# Fitting a nanobody to a HEAT repeat protein

A tryptophan, the first of an adjacent pair, sits in a loop of our target, a PBS lyase HEAT domain repeat-containing protein from Nostoc. The site also takes in aromatic residues on helices and a proline-rich tail.

Target: MDLAATSLSLIATERHLKSLLSILSISSDPIQRNSVVYAISFLSNYQGNQEVISTLTEVAANIAEAPFIRAQALEGIGNKLSHELPENLYQPAVNVIIQGLDDTEAEVRFWSCFAAGALEIKETLPKLQLLAQTDKTIVAGWWSVGEEAEDSVTLMTGGEPPLRKPYNLPTN

Starting nanobody: EVQLVESGGGLVQAGGSLRLSCVASGIFAGSRLNAWYRQPPGNERDWVATIYRKRTEYADSVKGRFTVSRDNAKNTLYLQMNSLEPEDTATYYCWDNRNQIWGQGTLVTVSS

In silico complex, binder last:
Amino acid sequence: MDLAATSLSLIATERHLKSLLSILSISSDPIQRNSVVYAISFLSNYQGNQEVISTLTEVAANIAEAPFIRAQALEGIGNKLSHELPENLYQPAVNVIIQGLDDTEAEVRFWSCFAAGALEIKETLPKLQLLAQTDKTIVAGWWSVGEEAEDSVTLMTGGEPPLRKPYNLPTN
Amino acid sequence: EVQLVESGGGLVQAGGSLRLSCVASGIFAGSRLNAWYRQPPGNERDWVATIYRKRTEYADSVKGRFTVSRDNAKNTLYLQMNSLEPEDTATYYCWDNRNQIWGQGTLVTVSS
Repeated sequence: MDLAATSLSLIATERHLKSLLSILSISSDPIQRNSVVYAISFLSNYQGNQEVISTLTEVAANIAEAPFIRAQALEGIGNKLSHELPENLYQPAVNVIIQGLDDTEAEVRFWSCFAAGALEIKETLPKLQLLAQTDKTIVAGWWSVGEEAEDSVTLMTGGEPPLRKPYNLPTN
Repeated sequence: EVQLVESGGGLVQAGGSLRLSCVASGIFAGSRLNAWYRQPPGNERDWVATIYRKRTEYADSVKGRFTVSRDNAKNTLYLQMNSLEPEDTATYYCWDNRNQIWGQGTLVTVSS
């Protein structure tokens, strides 16, 4: 059972993406919506895919989406955005990351910091430096927004960030 | 629902090598924090290695002998274990921090 499910995800096809996009277009259930956004964010072999990026960008920009869904979309953009995309897709994705750095919700700010650093969005550097100094809000299961911002600054300036331990990492 | 499945364990002579794999859809991307832990017989689970973004860290007892890596295209986390010693005998578990989940484990036995 588990191997079959894993094998199916490894051979994900355009048809699976289209099915996920269809569900997202009609679902109003936040749990289902988050599951679909998660799946879209992590489909293998969809780096720089135009439909994936435009969808994640739309979700991240939609203030009516619950914060945890918007944060999931920002994580996905950070993993999948490619500089080779047309400007009319690339720039809106960058813009939602920039806007997310000012979001009222810590998990949106956290994943915006991740995405900015992963994509080396240089114009975010001053804001990331400010967050690194000031934003001590801890994101459950991780570390603070400021710590993620600091790590992104370090990556963007040629350094190697420390490996952090999440605040609730198991210690059996 | 995400599930982690480890494999690659077995019996090996001291000085030998093994490569462990952990497979799960969509969780070995750079944004994820993933780790290997091990539980020696009759003992508590100990941290072995962590990977996040392009950064890796190792327990002192395995540094230089073990290498953690991952391949998002294959949805796989790896632990390459070289120069194995009898004290490396343990059940090895992979961990995904985002989902707070463990795999079921794969047993490694290193005989002298």

Every structure here is predicted, and every binding verdict is computed from those structures rather than measured. Numbering runs sequentially along each chain, without an antibody scheme. Each mutant is built on, and compared with, the template: the best design so far.

## G30S, R32S and R55K

Is this trio predicted to be affinity-enhancing, affinity-reducing or affinity-neutral?

Result: Affinity-enhancing, as modelled. In CDR1, Ser32 gives up arginine's salt bridge to target Glu75 and its packing against target Tyr38 and Phe42, rings that binder Arg98 now contacts. Ser30 stays peripheral. In CDR2, Lys55 keeps the salt bridge to target Glu160. No replacement can be credited alone, and all three enter the template.

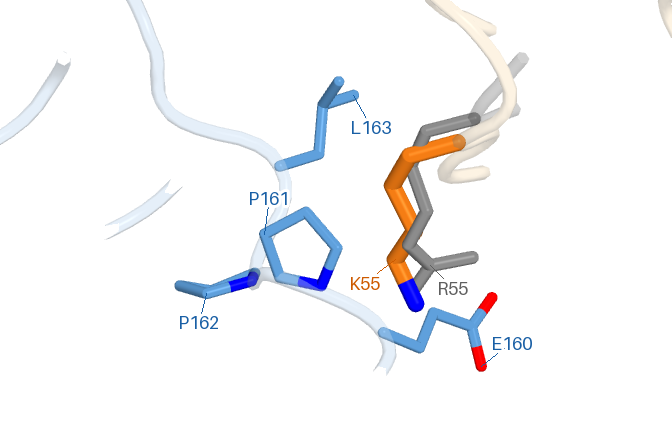
R55K beside target Glu160, Pro161 and Leu163, with the old side chain gray, the new one orange and target residues blue. Each close-up shows one of several predicted models, with close polar atoms joined by dashes; a bond that most other predictions lack is treated as absent in the text.

## A29L, E57D and N99F

Does this mutant hold the target more tightly?

Result: Seemingly yes, and by a large predicted margin. In CDR3, Phe99 trades a hydrogen bond with target Tyr38 for packing, while Leu29 in CDR1 and Asp57 in CDR2 largely lose contact. The pose shifts, bringing binder Phe28 against target Tyr38 and Ala39. This aromatic packing may explain the gain, though the replacements cannot be separated. All three carry forward.

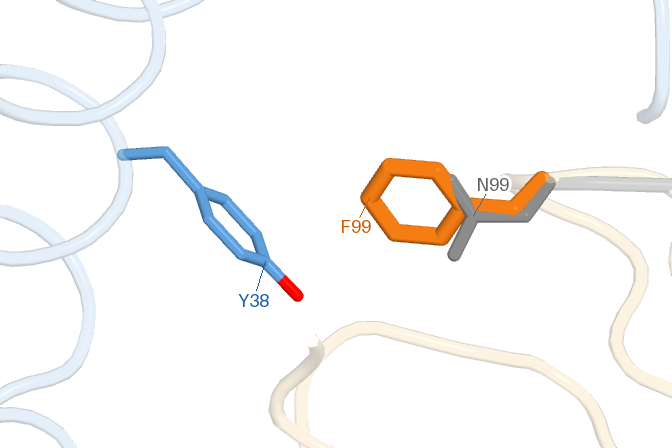
N99F near target Tyr38, with the old binder superimposed on the new pose.

## S31T

What affinity change should we expect from S31T?

Result: A predicted decrease. In CDR1, Ser31 hydrogen-bonds to target Tyr38 and nestles against that ring and target Phe42. Threonine keeps only the Phe42 contact, perhaps because its extra methyl fits poorly. Serine stays.

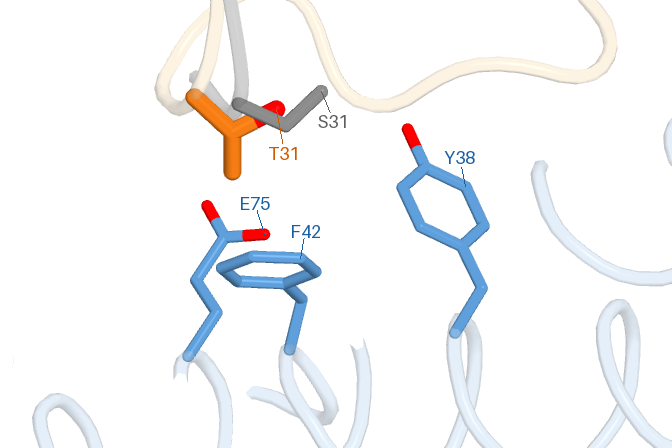
S31T with target Tyr38, Phe42 and Glu75.

## N97L

How would you categorise N97L: enhancing, reducing or neutral?

Result: Affinity-reducing, by prediction. Asn97 in CDR3 hydrogen-bonds to the backbone of target Gly141. Leucine lies against the same loop but cannot make that bond, and packing apparently fails to compensate. The template is unchanged.

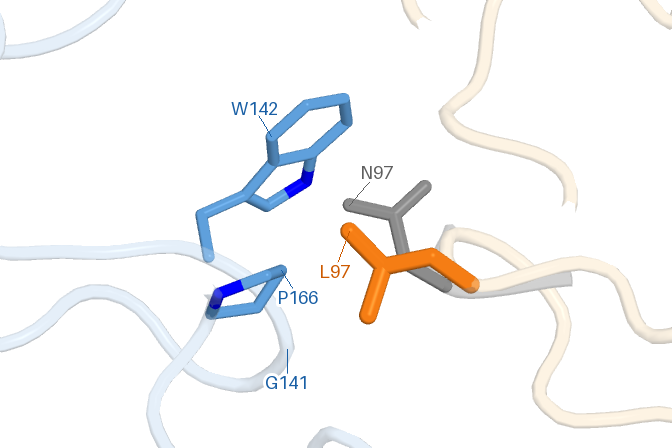
N97L with target Gly141, Trp142 and Pro166.

## T56L

Does T56L tighten the hold?

Result: Seemingly not; the modelled grip stays similar. Either side chain at this CDR2 position merely grazes target Leu163, so added hydrophobic surface probably has little to meet. Threonine remains.

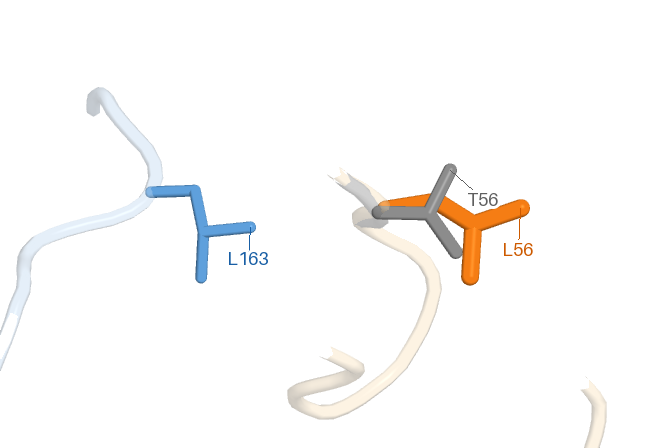
T56L beside target Leu163.

## S31R

What is the expected affinity change for S31R?

Result: A large computed decrease. Arginine hydrogen-bonds to target Asn79 but abandons serine's contacts with target Tyr38, and binder Phe28 leaves target Ala39. As with threonine, size is a plausible culprit. We keep the template.

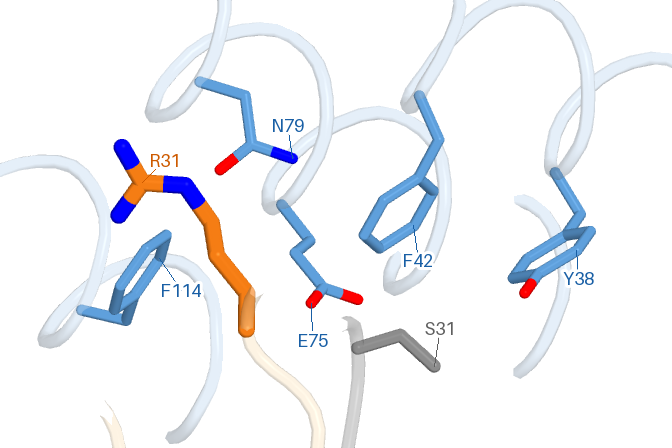
S31R among target Tyr38, Phe42 and Asn79.

## F28Y, S31L and K55I

Is this combination enhancing, reducing or neutral?

Result: Affinity-reducing in the model. In a shifted pose, Tyr28 keeps target Tyr38 but loses phenylalanine's packing with target Ser9, Ala39 and Phe42. Leu31 moves over to target Glu75 and Trp111, and Ile55 forfeits the salt bridge to target Glu160. Any of these could contribute, and none is kept.

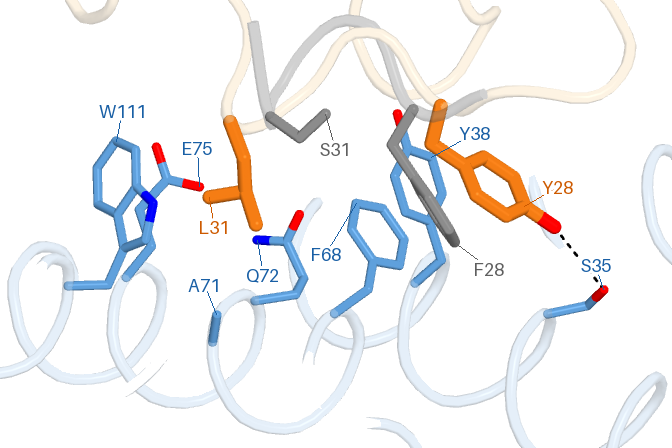
S31L and F28Y near target Tyr38, Glu75 and Trp111, with the old binder superimposed on the new pose.

## Y52R

Does the Y52R mutant hold on more tightly?

Result: Seemingly not; its predicted grip loosens sharply. Tyr52 in CDR2 rests against target Trp142, Trp143 and Leu163. Arginine retains only Trp143 of these, while binder Ser31 loses target Tyr38. A new salt bridge to target Glu148 appears a poor substitute for the ring, so tyrosine stays.

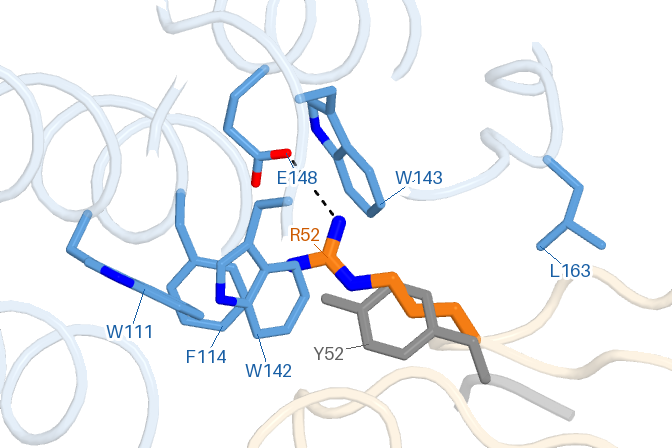
Y52R with target Trp142, Trp143, Glu148 and Leu163.

## Y52F

What affinity change do you expect from Y52F?

Result: None to speak of is predicted. Phenylalanine preserves the packing with target Trp142, Trp143 and Leu163. Taken with Y52R, this suggests that the ring matters and the hydroxyl is dispensable. The template keeps tyrosine.

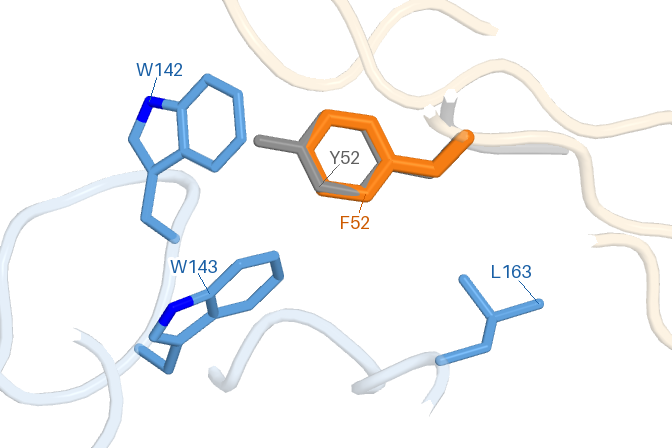
Y52F with target Trp142, Trp143 and Leu163.

## S31A

Which category fits S31A: enhancing, reducing or neutral?

Result: Affinity-neutral, as computed. Alanine loses the hydrogen bond to target Tyr38 yet still fits against that ring and target Phe42. Smallness therefore seems more important here than the hydroxyl. Serine is retained.

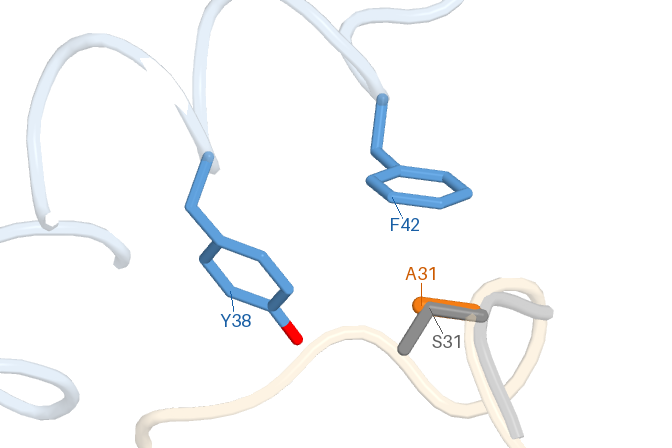
S31A beside target Tyr38 and Phe42.

## Q100D

Does Q100D give a firmer hold?

Result: Seemingly yes, the model predicts. This CDR3 residue gives up contact with target Gly141 and only brushes target Asn168. However, binder Trp95 now packs against Asn168, and binder Asn97 gains a backbone hydrogen bond to it, so the benefit may be indirect. Asp100 joins the template.

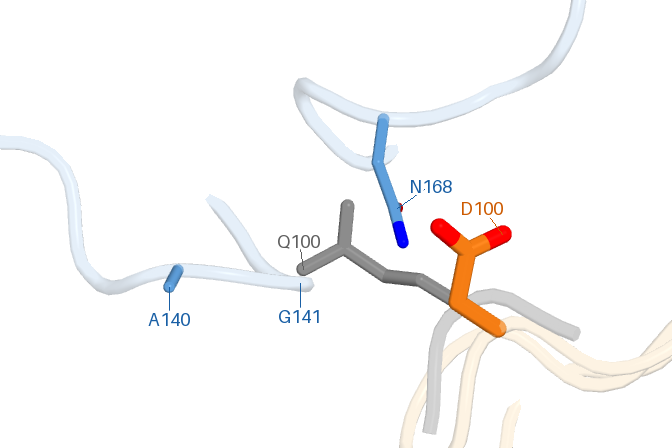
Q100D with target Ala140, Gly141 and Asn168.

## L33N

What affinity change is expected for L33N?

Result: A large predicted decrease. Leu33 in CDR1 lies against target Pro166. Asparagine keeps that contact and adds a hydrogen bond to the backbone of target Arg164, but binder Asn97 loses its bond to target Asn168. Burying a polar amide may cost more than its new bond returns. Leucine stays.

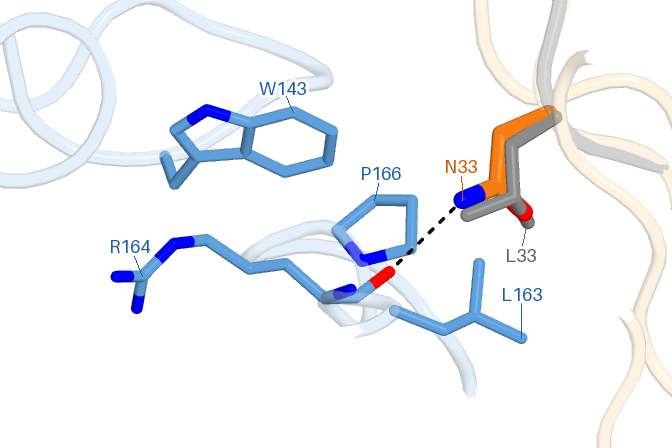
L33N with target Trp143, Arg164 and Pro166.

## N97W

Would you call N97W enhancing, reducing or neutral?

Result: Strongly affinity-reducing, by prediction. No reliable pose emerges, so the new contacts are unknown. Like leucine, tryptophan probably cannot reproduce asparagine's compact polar fit against the backbone of target Gly141. Asparagine remains.

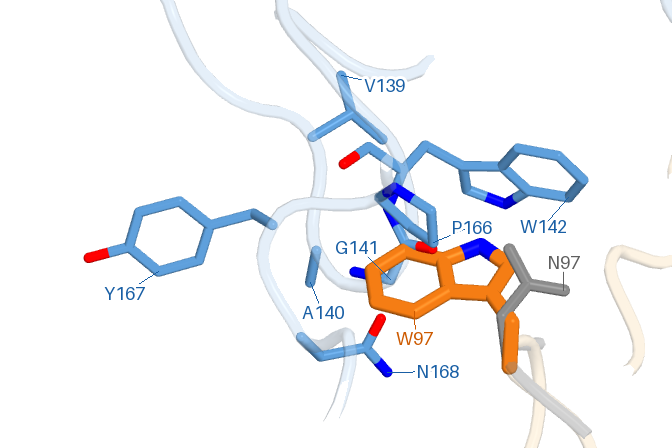
N97W near target Gly141, Trp142 and Asn168, with the mutant superimposed on the template's pose.

## S31R, Y52F and W95N

Does this mutant grip the target more tightly?

Result: Seemingly not; its computed grip loosens greatly, leaving no trustworthy pose. On the previous template, S31R alone is very damaging and Y52F is neutral. W95N also removes a CDR3 ring that lies along the target's tail from Pro166 to Pro170, but its own cost is unknown. None carries forward.

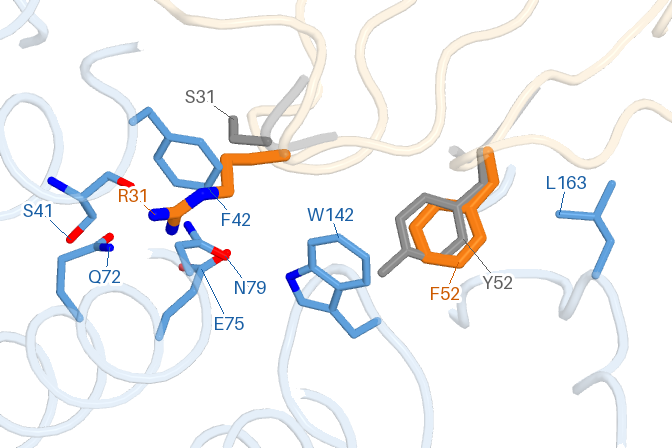
S31R and Y52F near target Phe42, Asn79, Trp142 and Leu163, with the mutant superimposed on the template's pose.

## S32T, T56I and F99Y

What affinity change should these replacements bring?

Result: None to speak of, in the model. Like their predecessors, Thr32 and Ile56 only skim target Trp142 and Leu163, respectively. Tyr99 loses target Met1 and most of its contact with target Tyr38, and the contacts do not explain why that is tolerated. The template stands.

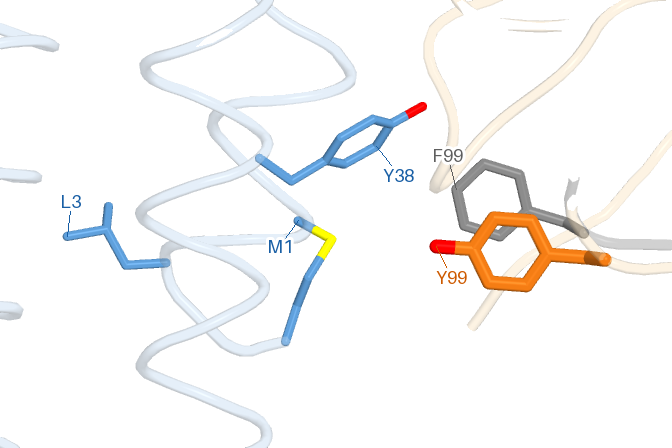
F99Y with target Met1, Leu3 and Tyr38.

## L33V, T50P and F99E

Is this set enhancing, reducing or neutral?

Result: Affinity-reducing, as predicted. Val33 keeps target Pro166 and adds the target's paired tryptophans, while Pro50 in CDR2 still meets target Leu163. Glu99 loses phenylalanine's packing with target Met1 and Tyr38, and binder framework Tyr37 releases target Pro170. The new charge or proline's backbone constraint could be responsible, but neither is isolated. The set is dropped.

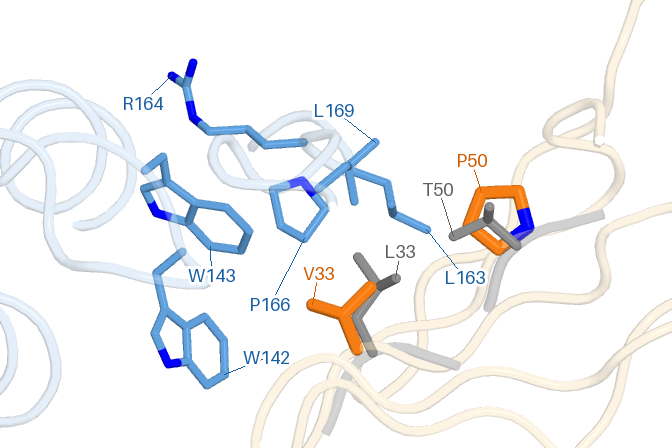
L33V and T50P with target Trp142, Trp143, Leu163 and Pro166.

## F28L, S32K and F99W

Does this combination hold the target more firmly?

Result: Seemingly not; the modelled grip is far looser. The pose shifts: Leu28 retains only target Tyr38 from phenylalanine's broad footprint, while binder Trp99 and Ser31 leave that ring. Lys32 gains aromatic neighbours and a salt bridge to target Glu148, apparently too little compensation. The blame cannot be apportioned, and the template stays.

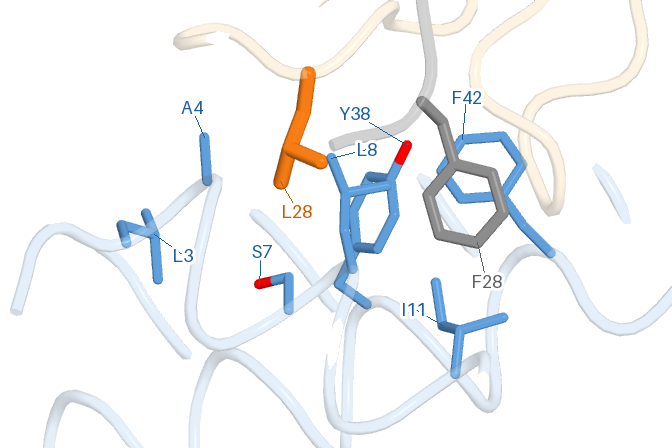
F28L near target Leu3, Tyr38 and Phe42.

## R53V

What is the expected affinity change for R53V?

Result: None to speak of is computed. Arg53 in CDR2 leans on target Phe114, whereas valine makes no consistent contact, suggesting that this packing contributes little. Arginine is retained.

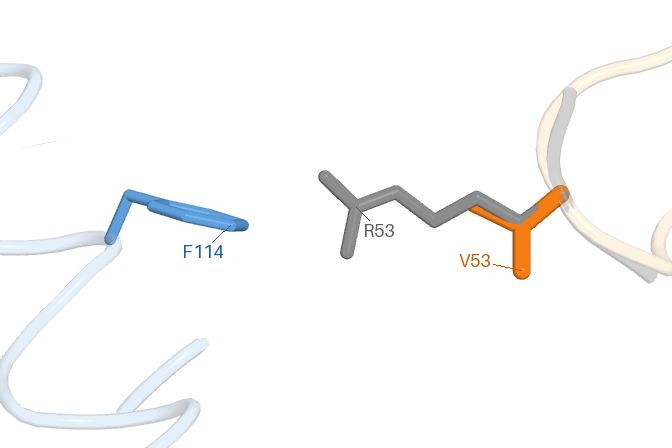
R53V beside target Phe114.

## What this target wants

The best design carries A29L, G30S, R32S, R55K, E57D, N99F and Q100D. It has a confidently modelled interface and is predicted to bind far better than the starting nanobody.

Final sequence: EVQLVESGGGLVQAGGSLRLSCVASGIFLSSSLNAWYRQPPGNERDWVATIYRKKTDYADSVKGRFTVSRDNAKNTLYLQMNSLEPEDTATYYCWDNRFDIWGQGTLVTVSS

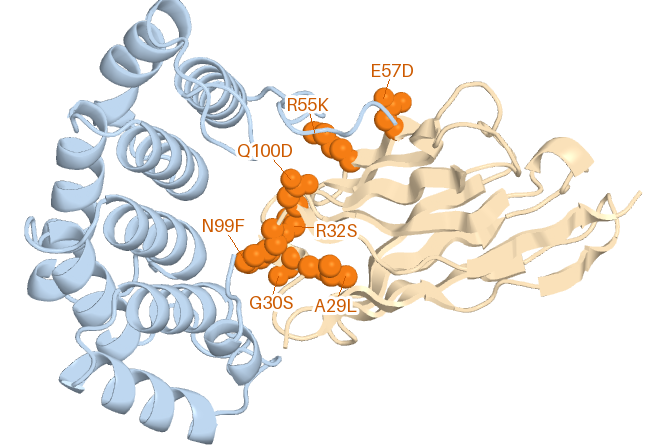
The final complex, with the target pale blue, the binder pale orange and side chains that differ from the start as orange spheres.

Around target Tyr38 and Phe42, the predictions favor a small binder residue at 31, serine or alanine. They also appear to favor phenylalanine at 28 and phenylalanine or tyrosine at 99, although those positions change only in combinations. Against target Trp142, Trp143 and Pro166, they favor an aromatic ring at binder 52 and nonpolar leucine at 33, with asparagine at 97 bonding to the target's loop backbone.

Along the target's tail, the preferred model uses binder Tyr37, Trp95 and Trp102 for packing, with Asp100 seemingly helping indirectly. Binder Lys55 and Arg98 supply salt bridges to target Glu160 and Glu75, respectively, while binder positions 53 and 56 tolerate the replacements tried.

The predictions disfavor added bulk at binder 31, large hydrophobic side chains at 97, and trading the nonpolar fit at 33 or 52 for a new hydrogen bond or salt bridge.